Q: What surface does this minibinder cover on its target, heat shock protein beta-11 from Schistosoma?

The target sequence, possibly one domain of the protein, is: MDCVSGSDGCFVSFATSWGKSHPPENVLDKRKGSFWITTGLFPQMLVISLDQPRKVSQIKIVTSRVKALCVETSSHTEPDNFTLKFEKTLPHSDGQLQITELPINDTHLHHVRLKILSGYNHFVAVYKVLFDGK

The starting binder, 69 residues long, is: QNYDDEYDEEYLKEELKKQVRALGAEEKADIYGEKFDQEFEELKKKSGNVTANVVFDLMSKLIDELLAQ

Backbone model:
């Protein structure tokens, strides 16, 4: 059974905002200080697709100033037919990054959609999205 | 948690100005860009190293000022 570790074999298939210097692909790279900054109004959305369906036990999401976070998944070949897995109001972590570890325990994960419904700031950042398959 | 932040302050300033325009205040976009430059330089003089979170806080503060008018 194939497992995912980190962000290998993952790519961004959709994002609602895109910038030259802080693009959404930064959530999957190995540079700890890079990030995707949301631009425009909420809600903001990011879809990460795996190169093939894989076993994933947990998703770790590192953010700044995000308030309402919604995480959805899909096992379809295409990034559609998403199912809600988590909706959380993240705590305000003054001066520190927010670390969210979501148990999803999916044996056939193909796509993840992160929806940022609101923020503690008008501009928020996603630093990393990491998968753990065991 | 302790990252070497990689941010482009000119890009972030332009994104701030875009949001000022999107909120209906296009005539103030350049004013808020200058406010960003001025306050960013003051932060650099005060601390030396300005983290991305501090820049995000500055951008949000400026949007709050705009909305309070």
């Amino acid at each position: 059974m194939d497992c995912v570790s980190g962000s290998d074999g993952c790519f961004v298939s959709f994002a609602t905002s895109w910038g030259k210097s802080h693009p959404p692909e930064n959530v999957l790279d190995k540079r700890k200080g890079s990030f995707w900054i949301t631009t425009g109004l909420f809600p903001q959305m990011l879809v990460i697709s795996l190169d093939q369906p894989r076993k994933v036990s947990q998703i770790k999401i590192v953010t700044s100033r995000v308030k309402a976070l919604c995480v959805e998944t899909s096992s379809h070949t295409e990034p559609d037919n998403f199912t809600l897995k988590f909706e959380k109001t993240l705590p305000h972590s003054d001066g520190q990054l927010q670390i969210t570890e979501l148990p999803i325990n999916d044996t056939h994960l193909h796509h993840v959609r992160l929806k940022i419904l609101s923020g503690y700031n008008h501009f928020v950042a996603v630093y990393k999205v990491l998968f753990d398959g065991k | 948690q302790n990252y070497d932040d990689e941010y482009d302050e000119e890009y972030l300033k332009e994104e701030l100005k875009k949001q000022v325009r999107a909120l209906g205040a296009e005539e103030k976009a350049d004013i808020y860009g200058e406010k960003f430059d001025q306050e960013f330089e003051e932060l650099k003089k005060k601390s030396g190293n300005v983290t991305a979170n501090v820049v995000f806080d500055l951008m949000s503060k400026l949007i709050d000022e705009l909305l309070a008018q």

A: Mostly loops, with a few strand residues alongside. The target offers the hydrophobic side chains of F35, I37 and F123, together with polar ones such as H22, R65, N121 and H122. The binder meets them with its N-terminal loop and helices 1 and 3. All the structures and binding outcomes here are computed rather than measured.

Q: With A52→G in helix 3, does the binder still hold onto the target as well as before?

A: Yes, it is predicted to hold just as well. A52 rests against the target's F35, while glycine keeps no lasting contact, so that methyl group seems to contribute little. The starting design remains the running best.

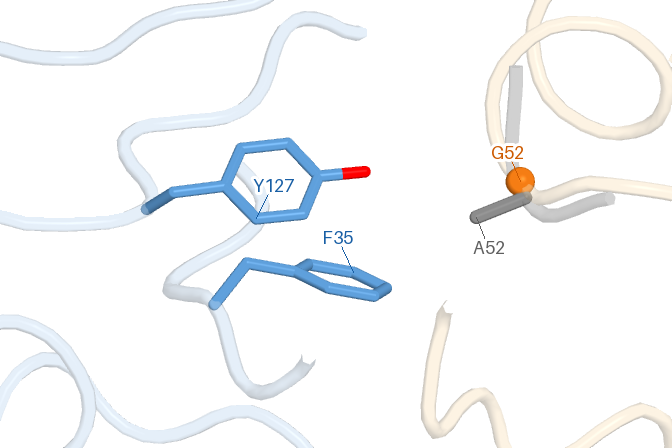
A52→G near target F35 and Y127, with the old side chain in gray, the new one in orange and target residues in blue. Only one of the repeated predictions is pictured each time, with dashes for its possible hydrogen bonds; the text counts only contacts that most of the models share.

Q: Does F56→E, also in helix 3, enhance binding?

A: No, it reduces predicted binding. The F56 ring lies against the target's F35, I37 and A125, and the glutamate variant has no reliable placement on the target. A charged group is probably a poor substitute for a ring on this hydrophobic patch.

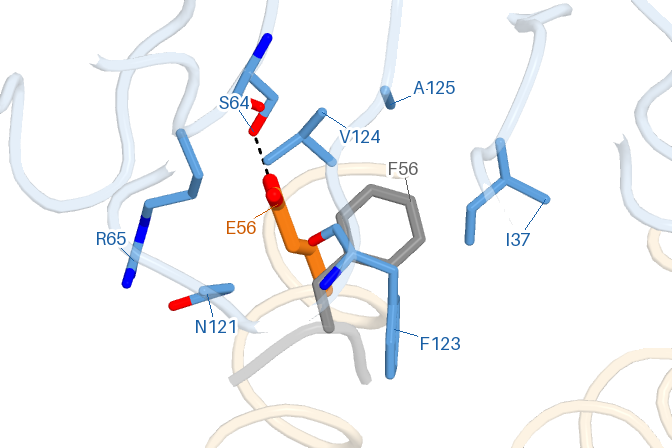
F56→E with target I37, S64, R65, N121, F123, V124 and A125.

Q: Will S60→Y, a turn further along, let the binder engage the target more strongly?

A: No, far less strongly in the prediction. S60 sits against the target's N121 and hydrogen-bonds to the backbone of its H122. With tyrosine, no convincing complex emerges, perhaps because the ring is too large for such a close approach.

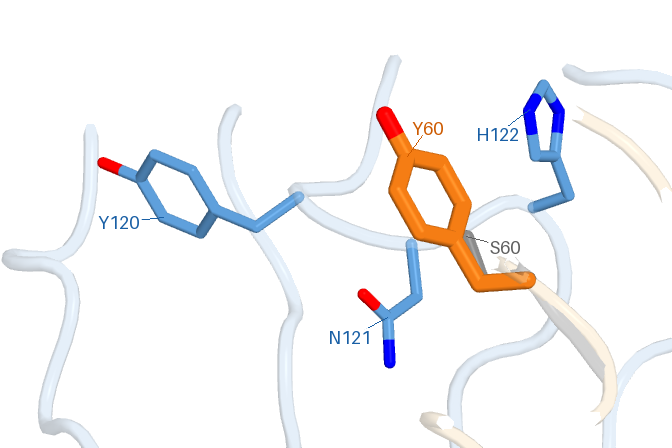
S60→Y laid onto the earlier design's pose, beside target Y120, N121 and H122.

Q: Does the binder keep its hold with L12→S in helix 1?

A: No, its predicted hold is much weaker. L12 touches the target's I37, whereas the serine variant cannot be placed with any certainty. A small polar side chain presumably cannot replace that hydrophobic contact.

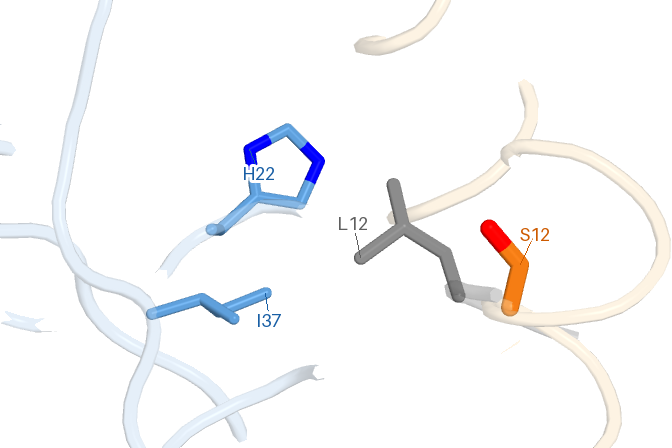
L12→S with target H22 and I37.

Q: Is binding enhanced by D57→Q in helix 3?

A: No, predicted binding is essentially unaltered. D57 forms a salt bridge with target R65 and a hydrogen bond to target N121. Glutamine instead leans on R65 and hydrogen-bonds to target D94, while binder D4 gains a backbone hydrogen bond with target G33. The new contacts may offset the lost ones, and the mutation is not carried forward.

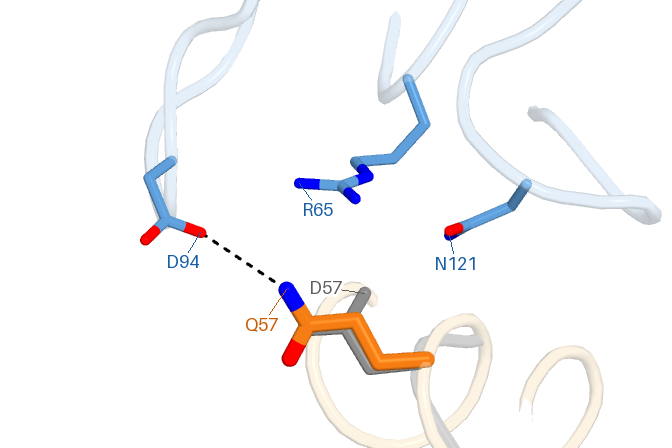
D57→Q among target R65, D94 and N121.

Q: Will Y7→H, in the N-terminal loop, make the binder engage more strongly?

A: No, it is expected to engage less strongly. Y7 lies against the target's F35, and with histidine the binder's position becomes uncertain. The smaller, more polar ring may be a poorer partner for phenylalanine.

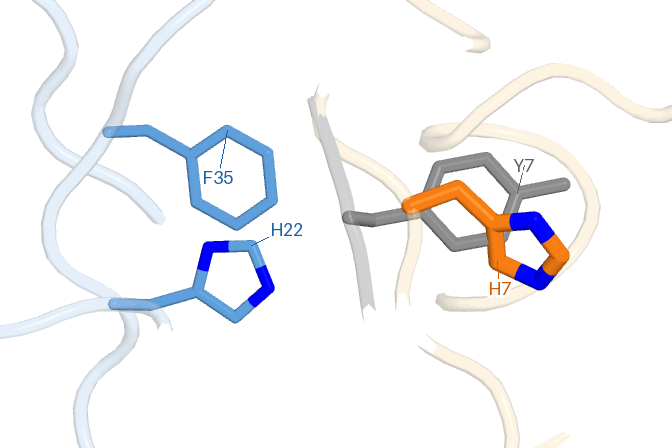
Y7→H near target H22 and F35.

Q: Does the S60→D variant hold on as well as the running best?

A: Yes, and it is predicted to hold far better. Aspartate keeps serine's contacts, touching target N121 and hydrogen-bonding to the backbone of target H122. A compact carboxylate may accept that bond more effectively while fitting where tyrosine would not.

The neighbours also adjust, so the cause is not certain. Binder N53 switches its hydrogen bond from target S64 to R65 and touches target G95, binder F56 meets R65, and binder D57 loses its bond to N121. This variant becomes the running best.

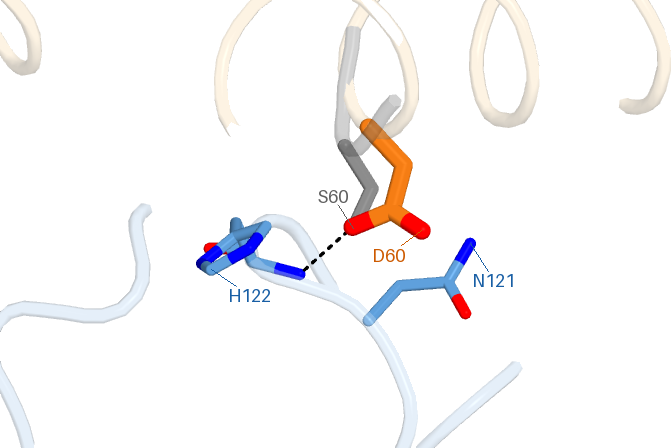
S60→D beside target N121 and H122.

Q: With D60 in place, does D64→L, late in helix 3, enhance binding?

A: No, it greatly reduces computed binding. D64 hydrogen-bonds to the target's H122, which leucine can only touch. Binder N53, F56 and D57 also rearrange their contacts, but the simplest inference is that this histidine needs a polar partner here.

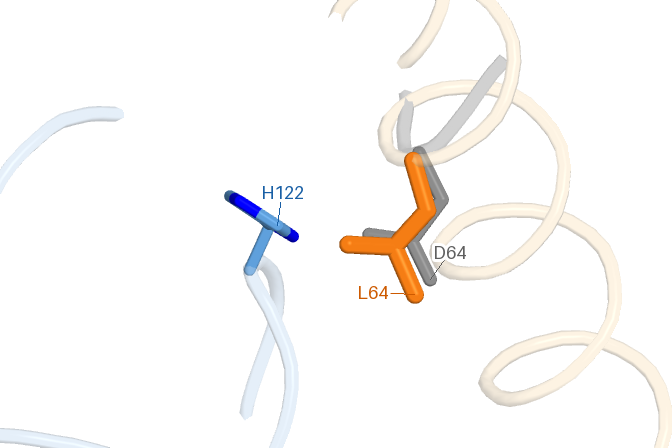
D64→L beside target H122.

Q: Will M59→Y in helix 3 give stronger engagement?

A: No, the modelled engagement is far weaker. In the running best, M59 nestles against the target's I37 and F123, while the tyrosine variant has no well-defined bound arrangement. Flexible methionine probably fits a space that a rigid ring cannot.

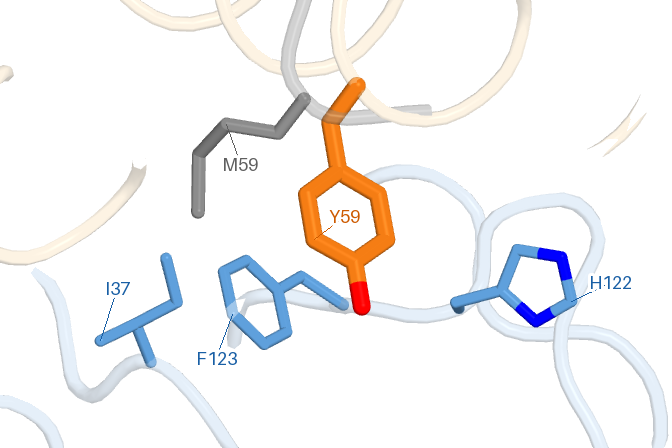
M59→Y with target I37, H122 and F123.

Q: Does the binder hold on as well with D64→Y?

A: No, it is predicted to hold much less well. The carboxylate that bonds to target H122 is gone, and no trustworthy placement remains. Tyrosine can form hydrogen bonds too, but its hydroxyl is uncharged and probably reaches too far to stand in for aspartate.

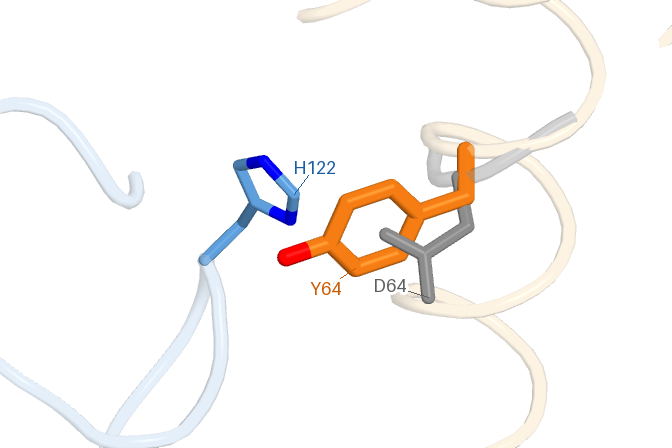
D64→Y beside target H122.

Q: Does the neighbouring mutation I63→H enhance binding?

A: No, it lowers predicted binding. I63 contacts the target's H122 and F123. Histidine stays against H122 and adds a hydrogen bond to it, but loses F123. Other contacts shift too, including a new bond from binder D5 to target Y127. The hydrophobic fit of isoleucine seems worth more than these polar gains.

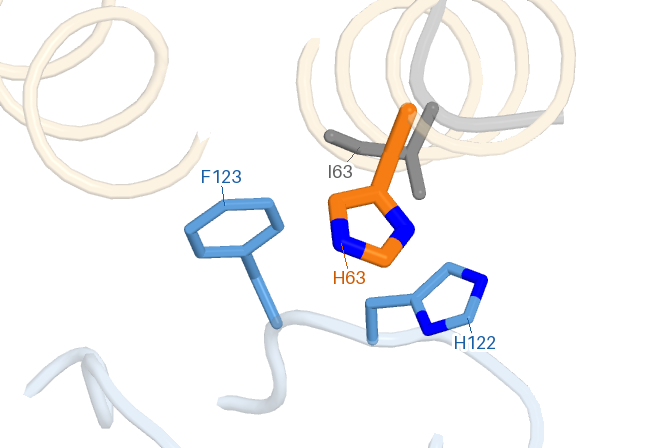
I63→H with target H122 and F123.

Q: Will Q19→R in helix 1 let the binder engage more strongly?

A: Yes, more strongly according to the prediction. Q19 touches target F123 and hydrogen-bonds to the backbone of target G40. Arginine keeps F123, bonds to the backbone of target T39 and also lies against target L41. Its long chain plausibly adds packing while its tip donates to backbone carbonyls. Binder N53 and D57 also regain their bonds to target S64 and N121, respectively. R19 joins D60 in the running best.

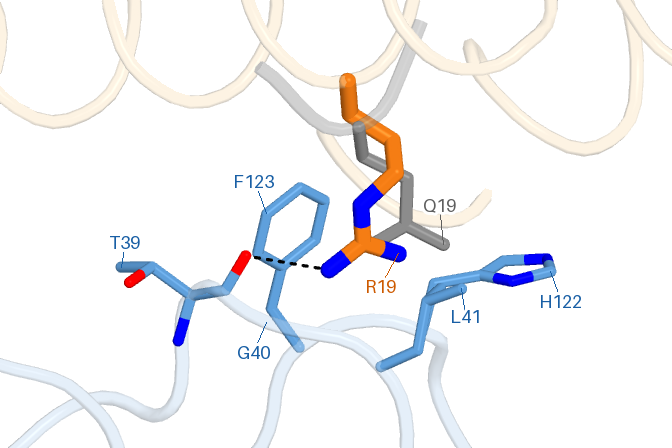
Q19→R among target T39, G40, L41, H122 and F123.

Q: With Y3→P in the N-terminal loop, is the hold as good as before?

A: Yes, the predicted hold is about the same. Y3 touches the target's K32, G33 and L97, whereas proline has no persistent partner. Contacts so near the end of the chain may add little. The running best keeps Y3.

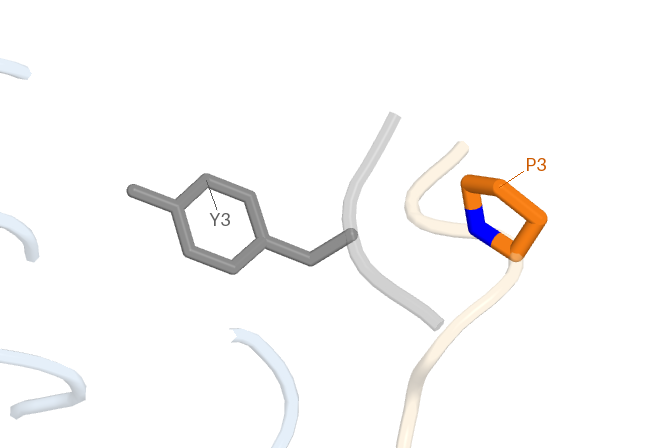
Y3→P with the old binder laid onto the new pose and no target residue close enough to be drawn.

Q: Does D57→P enhance binding?

A: No, predicted binding drops sharply. Proline removes the side chain that pairs with target R65 and N121, and the variant finds no dependable position. Since glutamine is tolerated here, the likelier problem is the backbone: proline lacks an amide hydrogen and tends to disrupt a helix.

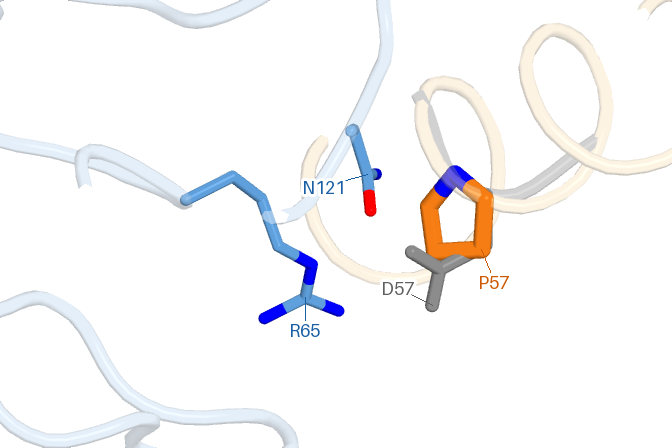
D57→P laid onto the earlier design's pose, near target R65 and N121.

Q: Will the L12→G variant engage the target more strongly?

A: No, less strongly as modelled. Glycine loses leucine's contact with target I37, and the binder shifts. Its Y11 reaches target K20 and its A52 meets target H22, but its E6, Y7 and D8 lose their respective interactions with target R31, F35 and S21. L12 may therefore help seat the nearby loop as well.

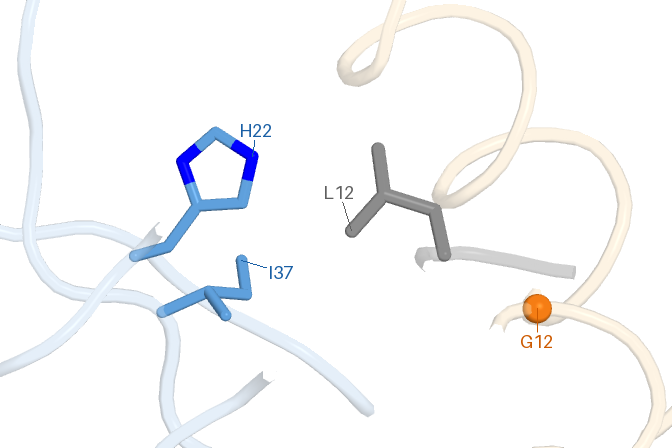
L12→G with target H22 and I37.

Q: And with L12→R, does the binder hold on as well as the running best?

A: No, its expected hold is far weaker. Arginine puts a charge where leucine meets target I37, and no clear binding arrangement results. Taken with serine and glycine, this suggests that the position needs hydrophobic bulk.

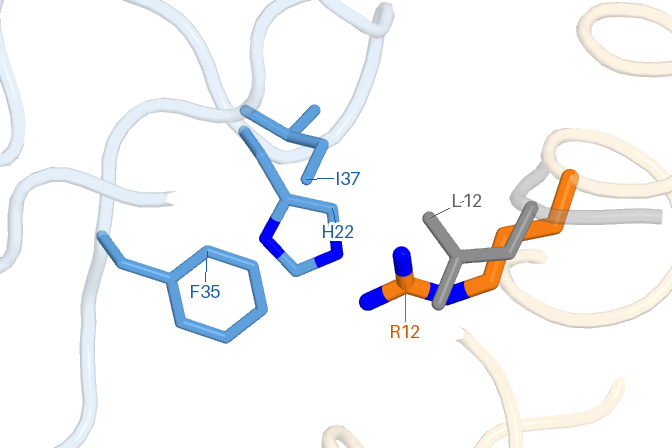
L12→R near target H22, F35 and I37.

Q: Does E15→V in helix 1 enhance binding?

A: Yes, it enhances predicted binding. E15 touches target T39, while valine touches both T39 and target F123. Binder M59 and I63 also regain contact with target I37 and F123, respectively. Replacing a charge with a compact nonpolar group probably lets this hydrophobic cluster close up. V15 is carried into the running best.

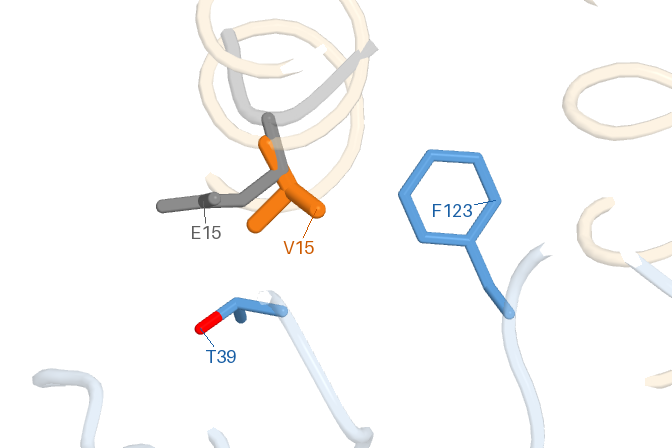
E15→V with target T39 and F123.

Q: Will D64→F strengthen the engagement?

A: No, it is predicted to weaken it greatly. Phenylalanine only grazes target H122, where aspartate makes a hydrogen bond. Binder D60 picks up a bond to H122, but binder Y3 loses target G33 and binder M59 loses target I37. As with leucine and tyrosine, bulk appears unable to replace the carboxylate.

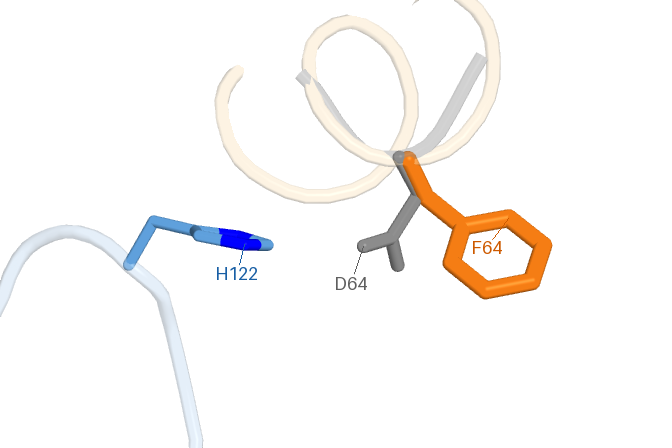
D64→F beside target H122.

Q: Does the I63→Y variant still hold on as well as before?

A: No, it holds less well in the prediction. Tyrosine touches target H122 and F123, as isoleucine does. Binder L16 gains contact with F123, and binder N53 loses a bond to the backbone of target G95. These changes do not clearly explain the decline.

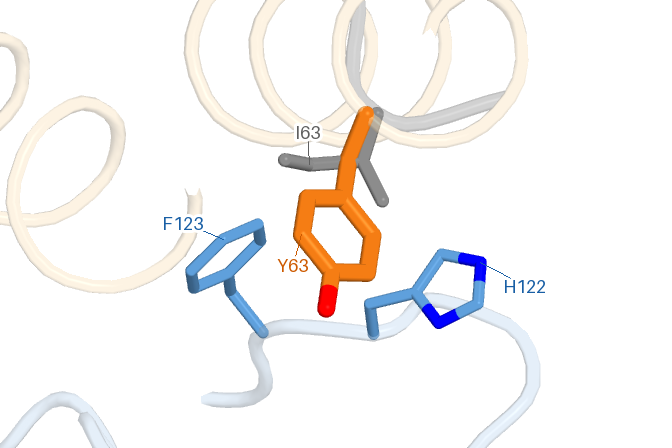
I63→Y with target H122 and F123.

Q: Which design ranks best overall?

A: The E15→V/Q19→R/S60→D variant, which is predicted to bind far better than the start and has a confidently modelled interface.

Its sequence is: QNYDDEYDEEYLKEVLKKRVRALGAEEKADIYGEKFDQEFEELKKKSGNVTANVVFDLMDKLIDELLAQ

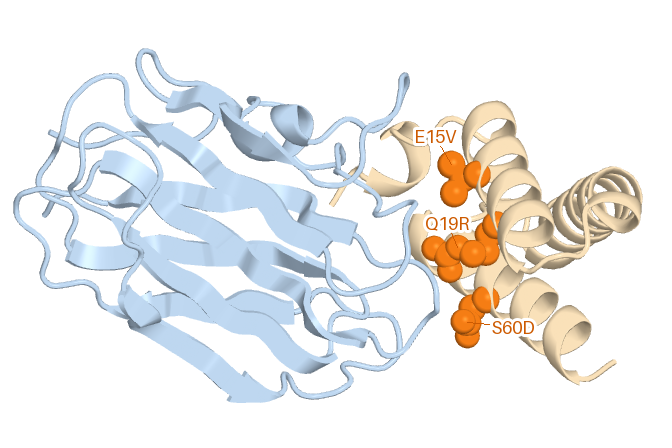
The whole final complex, with the target in pale blue, the binder in pale orange and the side chains of E15→V/Q19→R/S60→D as orange spheres.

Q: What does this target want from a binder?

A: The predictions favor a well-fitted nonpolar cover over the target's F35, I37 and F123. On the binder, that means aromatic Y7 and F56, aliphatic L12, V15 and I63, and flexible M59.

Beside that patch, they favor specific polar partners. Short acidic side chains at binder positions 60 and 64 bond to the backbone and side chain of target H122, respectively, and S60→D gives the largest predicted gain. The binder's long R19 lies against target L41 and F123 and, in the final design, bonds to the backbone of target T39, G40 and H122. Binder positions 3, 52 and 57 look more forgiving, at least toward proline, glycine and glutamine, respectively.

The predictions argue against shrinking or charging the binder's L12, putting glutamate at 56 or histidine at 7, and placing proline in the helix at 57. They also disfavor tyrosine at 59 or 60, histidine or tyrosine at 63, and trading the carboxylate at 64 for a large hydrophobic or aromatic side chain.